Reading a nanobody's interface with a bacterial lysozyme

The starting design is a nanobody modelled with all three of its binding loops (CDRs) against a lysozyme from Gammaproteobacteria. Every structure and binding verdict here comes from computation, not experiment.

Target sequence: MQISEKGLKKLKIYEGCSLTAYLCPARVWTIGYGHTRGVKPGDAITDEQATQFLLEDLAPVYLTIESNVKVPLTQGQFDALCSFIFNCGAGAFVRSTLLKKLNACDYKGAANEFMRWNQAGGRILPGLDARRASERTMFLS

Starting design: EVQLVESGGGLVQAGESLRLSCAASGSIGRIIEMGWYRQPPGKQREGVAAITDEGFAGYAESVKGRFAISKANAKNTVYLQMNSLRPEDTAVYYCKVLIGRKSYWGQGTQVTVSS

Here is the predicted structure of the unmutated complex.
Amino acid sequence: MQISEKGLKKLKIYEGCSLTAYLCPARVWTIGYGHTRGVKPGDAITDEQATQFLLEDLAPVYLTIESNVKVPLTQGQFDALCSFIFNCGAGAFVRSTLLKKLNACDYKGAANEFMRWNQAGGRILPGLDARRASERTMFLS
Amino acid sequence: EVQLVESGGGLVQAGESLRLSCAASGSIGRIIEMGWYRQPPGKQREGVAAITDEGFAGYAESVKGRFAISKANAKNTVYLQMNSLRPEDTAVYYCKVLIGRKSYWGQGTQVTVSS
């Protein structure tokens, strides 16, 4: 299963795009939709290349879902998990109560777990809170 | 170039309300998110509220149920309705707009809540 075009469009919005290389807050050279592998100062890419990097960076996300989710997923549920894992990381997902509830066929409970992932540095970030709400809606669609 | 203009700050009594607004102008691409941050006296800047392009809102725990964020897309304007204000809400409030991966900040507007 792979992200839908609708899901990919939403993920692009959440992540934002830079067609020229920049240094992220963690001092890692970054380009496109958060792509870091092989990026050097002064690199520039096209919109098409940025999309290709995003699709490549989603392959590990698909593997994480396939390896850990033991229940059927709708396309909306899959897309929401892609967005969540892309942002929060595979390790966080695998250890999450979201995954535990999902694998117990508690889809509604799993959907509500998105809302708990709204913090950085021990503080709720309103932007993450808003993104989690959007992902929850996508999961329930 | 993107310009952000905040308005609506001032001095109010505890329990009263204020409405902040922030208008974005200039060479505006697609706005991904609009929001409000605040810096209380002697403290670090903290997030208050954010709203996505699709209209999903998020809030800091300390303001949930008291503050409401909204936007007017045709005017590239974000609003913060602040009800039941407390002295702890005293801060400089900053508008923030995210376009692509760049954040743009307003100059700030002072909100002072007296007891």
């Amino acid at each position: 299963m792979q992200i839908s075009e609708k899901g990919l469009k939403k993920l692009k919005i959440y992540e934002g795009c830079s067609l020229t290389a920049y240094l992220c807050p963690a001092r890692v050279w970054t380009i496109g939709y958060g792509h870091t592998r092989g990026v050097k100062p002064g690199d520039a890419i096209t919109d098409e290349q940025a999309t290709q990097f995003l699709l490549e960076d989603l392959a590990p996300v698909y593997l994480t879902i396939e390896s850990n989710v033991k229940v059927p997923l709708t396309q909306g549920q899959f897309d929401a998990l892609c967005s969540f894992i892309f942002n929060c990381g595979a390790g966080a997902f695998v250890r999450s109560t979201l995954l535990k509830k999902l694998n117990a066929c508690d889809y509604k409970g799993a959907a509500n777990e998105f809302m708990r992932w709204n913090q950085a540095g021990g503080r709720i970030l309103p932007g993450l809170d808003a993104r989690r709400a959007s992902e929850r809606t996508m999961f329930l669609s | 170039e993107v310009q952000l203009v905040e308005s609506g700050g001032g001095l109010v009594q505890a329990g009263e309300s204020l409405r902040l607004s922030c208008a974005a102008s200039g060479s505006i691409g697609r706005i991904i998110e609009m929001g409000w941050y605040r810096q209380p006296p002697g403290k670090q800047r903290e997030g208050v509220a954010a709203i996505t392009d699709e209209g999903f809102a998020g809030y800091a725990e300390s303001v949930k149920g008291r503050f409401a964020i909204s936007k007017a897309n045709a005017k590239n304007t974000v609003y913060l309705q602040m009800n039941s204000l407390r002295p702890e809400d005293t801060a400089v409030y900053y508008c923030k707009v995210l376009i692509g991966r760049k954040s743009y900040w307003g100059q700030g507007t002072q909100v002072t809540v007296s007891s």

Numbering runs sequentially along each chain, not by an antibody scheme. In CDR1, Arg30 and Ile32 rest against target Ile13. In CDR2, Glu54 forms a salt bridge with target Lys10 and a hydrogen bond with target Ser134, while binder Ala50, Thr52, Phe56 and Tyr59 line the target's helical stretch from Pro126 to Thr137. In CDR3, Arg101 reaches target Glu15, Gly16, Cys17 and Tyr22. Each variant edits the best binder so far, called the incumbent.

1. Does Gly58→Asn + Arg101→Leu disrupt the binder's association with the target? Gly58 in CDR2 grazes target Pro126, Asp129 and Ala130, while Arg101 salt-bridges target Glu15 and donates hydrogen bonds around it. Prediction: Yes, association is severely disrupted. No reliable pose emerges. Leucine cannot supply arginine's polar bonds, a plausible cause, though either edit could be responsible.

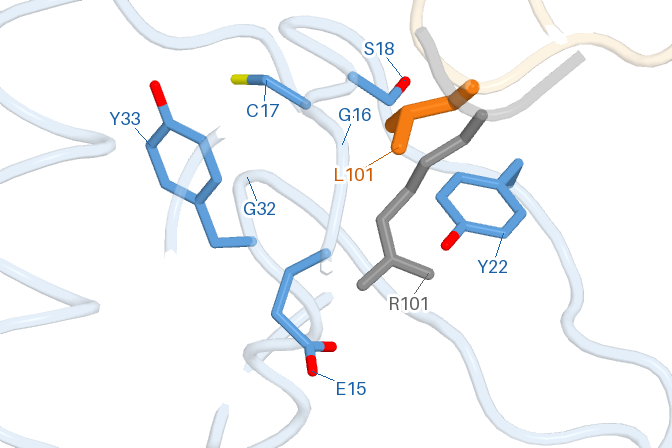
Arg101→Leu overlaid on the earlier pose, with the old side chain gray, the new one orange and target residues, including Glu15 and Tyr22, blue. In every panel, a dashed line is a polar contact in that particular model; the text follows the consensus of the predictions, so the two can differ.

2. Is the Glu54→Asp variant an improvement over the incumbent? Glu54 links target Lys10 and Ser134. Prediction: Yes, a large improvement, and it becomes the incumbent. Asp54 keeps the salt bridge, nestles against target Ile13 and hydrogen-bonds to target Tyr14 instead of Ser134. Binder Arg101 loses its packing against target Gly16. The shorter acid seems to fit this helix face better.

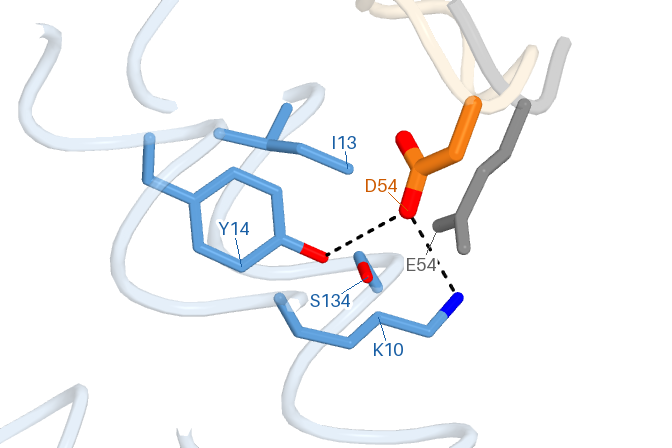
Glu54→Asp beside target Lys10, Ile13, Tyr14 and Ser134.

3. Would Ile32→Val + Glu33→Asp + Arg101→Lys likely compromise the binder's hold? Ile32 now lies against target Gly16, Glu33 brushes target Gly127, and Arg101's network extends to target Tyr33. Prediction: Yes, likely compromising it badly. The binder's placement becomes uncertain, so even conservative edits can be costly.

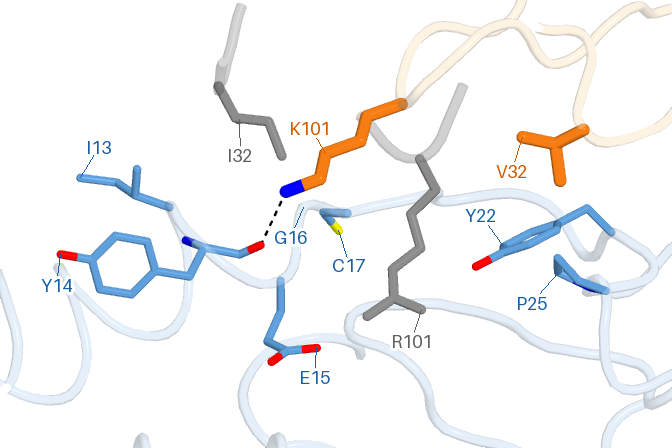
Arg101→Lys and Ile32→Val with target Tyr14, Glu15, Gly16 and Tyr22.

4. Does Arg101→Lys alone disrupt association? Besides its salt bridge, Arg101 hydrogen-bonds to target Tyr22 and the target backbone at Glu15, Gly16 and Tyr33. Prediction: Yes, association is greatly disrupted. No convincing pose is found. Lysine keeps the charge, but this incumbent may depend on arginine's broader spread of hydrogen bond donors.

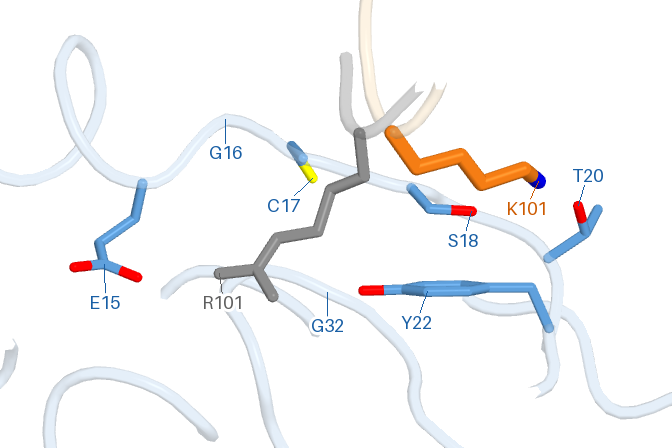
Arg101→Lys overlaid on the earlier pose, near target Glu15, Gly16 and Tyr22.

5. Is Gly29→Ser + Ile32→Val + Arg101→Lys an improvement? Gly29 in CDR1 has no lasting contact, Ile32 meets target Gly16, and Arg101 bonds around target Glu15. Prediction: Yes, an improvement, and all three edits carry forward. Val32 sits against target Tyr14, and Lys101 bonds to the target's Glu15 backbone while touching its Gly16 and Tyr22. Binder Arg30 gains a salt bridge with target Asp47, though Ser29 remains unengaged. A shift in CDR1 may explain why lysine is tolerated here.

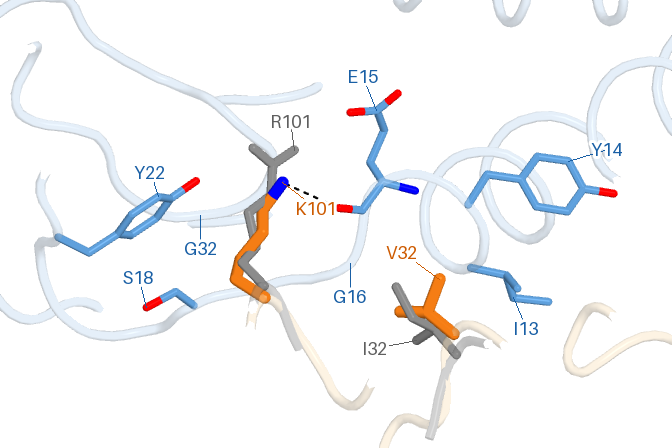
Arg101→Lys and Ile32→Val with target Tyr14, Glu15 and Tyr22.

6. Would Asp54→Ser + Tyr59→Asp likely compromise the hold? Asp54 engages target Lys10, Ile13 and Tyr14, and Tyr59 makes a backbone hydrogen bond to target Asp129. Prediction: Yes, likely compromising it severely. The complex cannot be modelled with confidence. Serine forfeits the charge facing Lys10, and the new acid may repel Asp129.

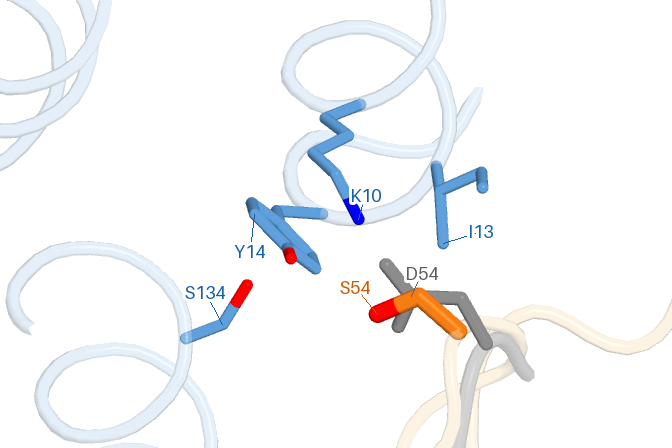
Asp54→Ser overlaid on the earlier pose, near target Lys10 and Tyr14.

7. Does Glu33→Asp + Ser103→Asp disrupt association? Glu33 skims target Gly127, and Ser103 in CDR3 has no regular partner. Prediction: No, association is promoted, and both edits join the incumbent. Neither residue gains a contact. Binder Glu46 actually loses a salt bridge with target Arg123, and binder Phe56 leaves target Ala133. The contacts do not explain this gain.

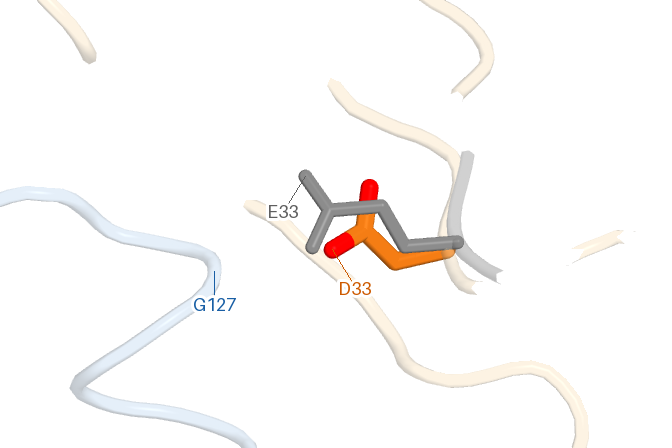
Glu33→Asp beside target Gly127.

8. Is Arg30→Tyr + Ala50→Met + Thr52→Pro an improvement? Arg30 pairs with target Asp47, Ala50 touches target Pro126, and Thr52 meets target Tyr14 and Ala130. Prediction: No, it's a large step backward. No dependable pose results. Lost charge, crowding by methionine or backbone strain from proline could each contribute.

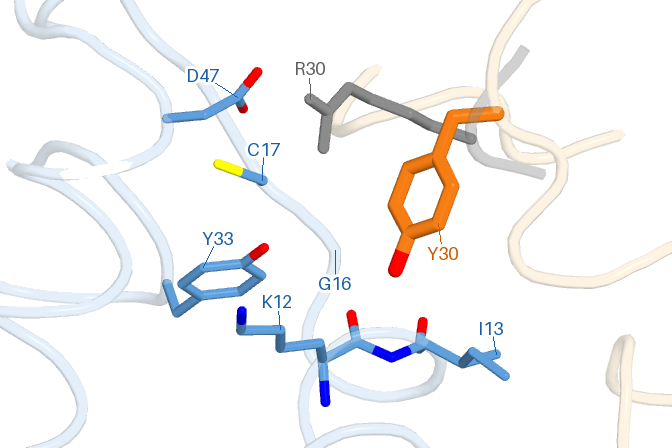
Arg30→Tyr overlaid on the earlier pose, near target Ile13 and Asp47.

9. Would Val32→Lys + Asp33→Glu + Asp53→Arg likely compromise the hold? Val32 leans on target Tyr14, while Asp33 and Asp53 only graze target Gly127 and Ile13, respectively. Prediction: Yes, likely compromising it greatly. Lys32 contacts Ile13 and Tyr14 and bonds to the latter's backbone, while Glu33 and Arg53 stay marginal. Binder Thr52 and Asp54 both lose their packing against Tyr14, which may outweigh the new contacts.

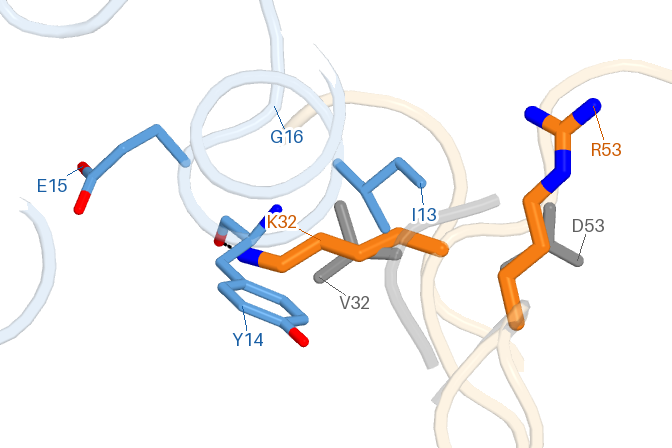
Val32→Lys and Asp53→Arg with target Ile13 and Tyr14.

10. Does Asp54→Tyr disrupt association? Asp54 salt-bridges target Lys10 and hydrogen-bonds to target Tyr14. Prediction: Yes, association is strongly disrupted. Tyr54 still touches target Ile13 and Tyr14 but makes neither polar bond, and binder Thr52 slips off Tyr14. A new salt bridge from binder Lys101 to target Glu15 fails to compensate, suggesting that packing alone is insufficient at position 54.

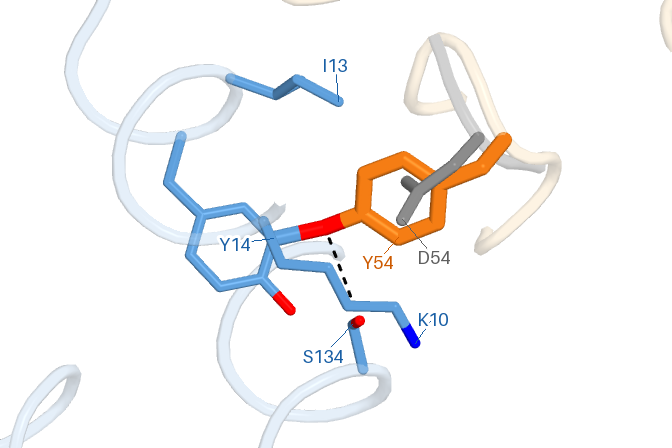
Asp54→Tyr beside target Lys10, Ile13 and Tyr14.

11. Is Val32→Pro + Thr52→Glu an improvement? Both existing residues press against target Tyr14, and Thr52 also meets target Ala130. Prediction: No, it's a long step backward. The binder finds no trustworthy placement. Proline may distort CDR1, or glutamate may be too long and charged for threonine's niche.

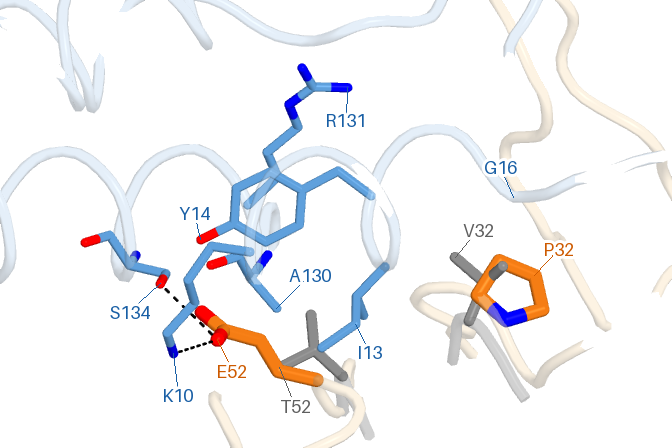
Thr52→Glu and Val32→Pro with target Tyr14 and Ala130.

12. Would Phe56→Arg + Gly100→Arg + Lys101→Arg likely compromise the hold? Phe56 covers target Ser134 and Thr137, Gly100 skims target Glu15 through Cys17, and Lys101 meets target Glu15, Gly16 and Tyr22. Prediction: Yes, likely compromising it badly. The pose is left unresolved. Since earlier incumbents accommodate Arg101, losing the aromatic ring or crowding position 100 seems the likelier cause.

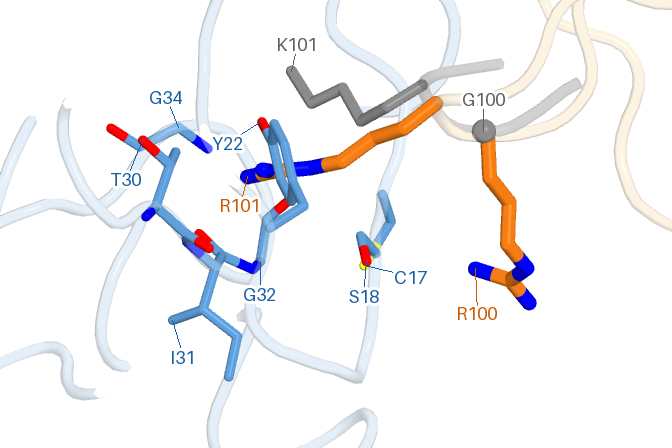
Lys101→Arg and Gly100→Arg overlaid on the earlier pose, near target Cys17 and Tyr22.

13. Does Asp33→Ser + Asp53→Ser + Ala57→Val disrupt association? Asp33 brushes target Gly127, Asp53 target Ile13, and Ala57 target Ala130 and Ala133. Prediction: Yes, association is heavily disrupted. Ser33 loses steady contact, while Ser53 and Val57 remain peripheral. Binder Thr52 leaves Ala130, yet binder Phe56 and Lys101 gain contacts, so the interface offers no clear explanation.

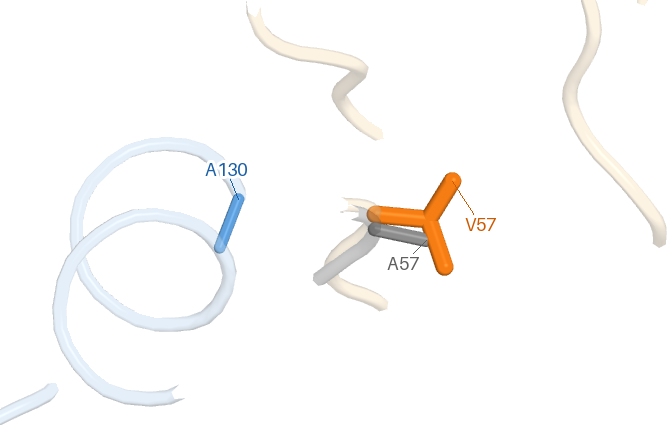
Ala57→Val beside target Ala130.

14. Is Asp33→Gly an improvement? Asp33 makes only glancing contact with target Gly127. Prediction: No, it's a major step backward. No credible pose remains. So faint a contact hardly explains this, but glycine's flexibility may unsettle CDR1.

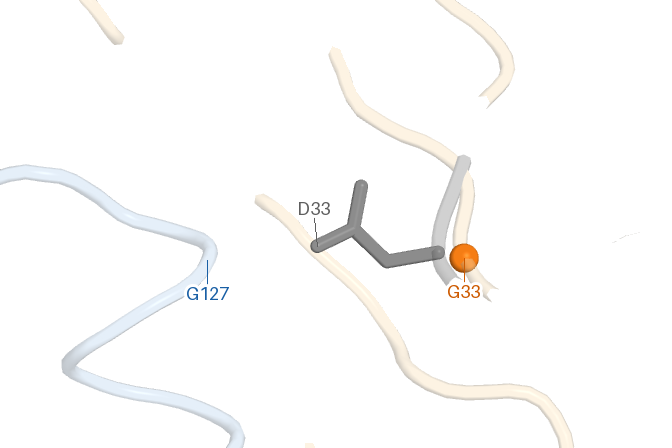
Asp33→Gly overlaid on the earlier pose, near target Gly127.

15. Would Val32→Phe likely compromise the hold? Val32 fits against target Tyr14. Prediction: Yes, likely compromising it severely. Phe32 merely brushes target Ile13. Binder Arg30 loses its salt bridge with target Asp47, and binder Asp54 loses its Ile13 packing and Tyr14 hydrogen bond. The ring is probably too bulky, displacing neighbouring contacts.

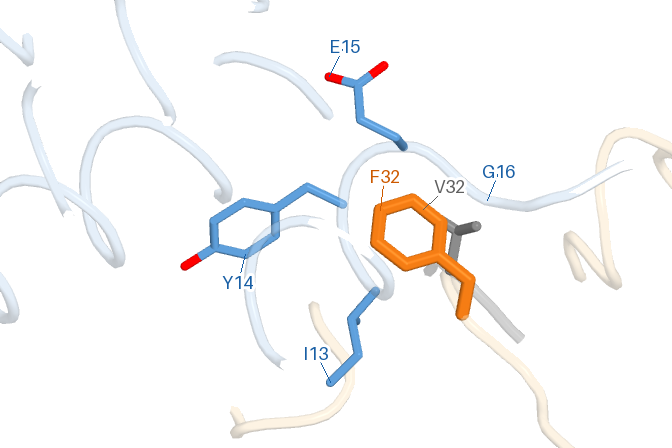
Val32→Phe beside target Ile13 and Tyr14.

The best design overall is variant 7, predicted to bind far better than the start and with a confidently modelled interface. It carries Gly29→Ser + Ile32→Val + Glu33→Asp + Glu54→Asp + Arg101→Lys + Ser103→Asp.

Final design: EVQLVESGGGLVQAGESLRLSCAASGSISRIVDMGWYRQPPGKQREGVAAITDDGFAGYAESVKGRFAISKANAKNTVYLQMNSLRPEDTAVYYCKVLIGKKDYWGQGTQVTVSS

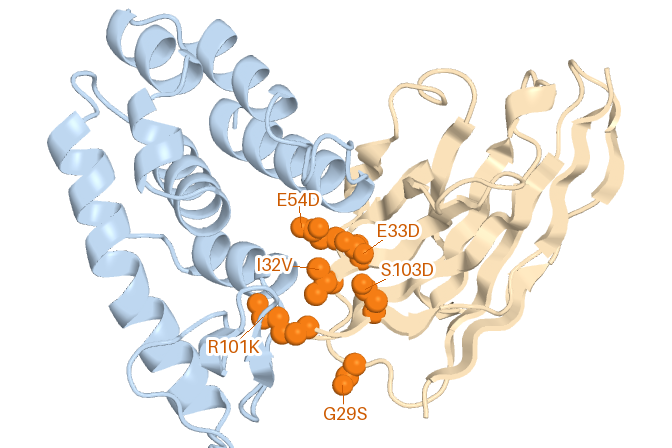
The final complex, with the target pale blue, the binder pale orange and side chains that differ from the start as orange spheres.

Against this target, the predictions favor a short acid at binder position 54, facing target Lys10 and Tyr14. That is the only gain traced to a single edit. They also favor compact Val32 and Thr52 around the same tyrosine. The remaining interface pairs positive Arg30 with target Asp47, small Ala50 with target Pro126, aromatic Phe56 with target Ser134 and Thr137, and Tyr59, through a backbone bond, with target Asp129. Binder position 101 suits a positive hydrogen bond donor near target Glu15, with lysine succeeding only alongside Ser29 and Val32.

The predictions most directly disfavor tyrosine at binder position 54, phenylalanine at 32 and glycine at 33. Prolines at 32 or 52 and added arginines at 53, 56 or 100 also merit caution, although they appear only in combination with other edits.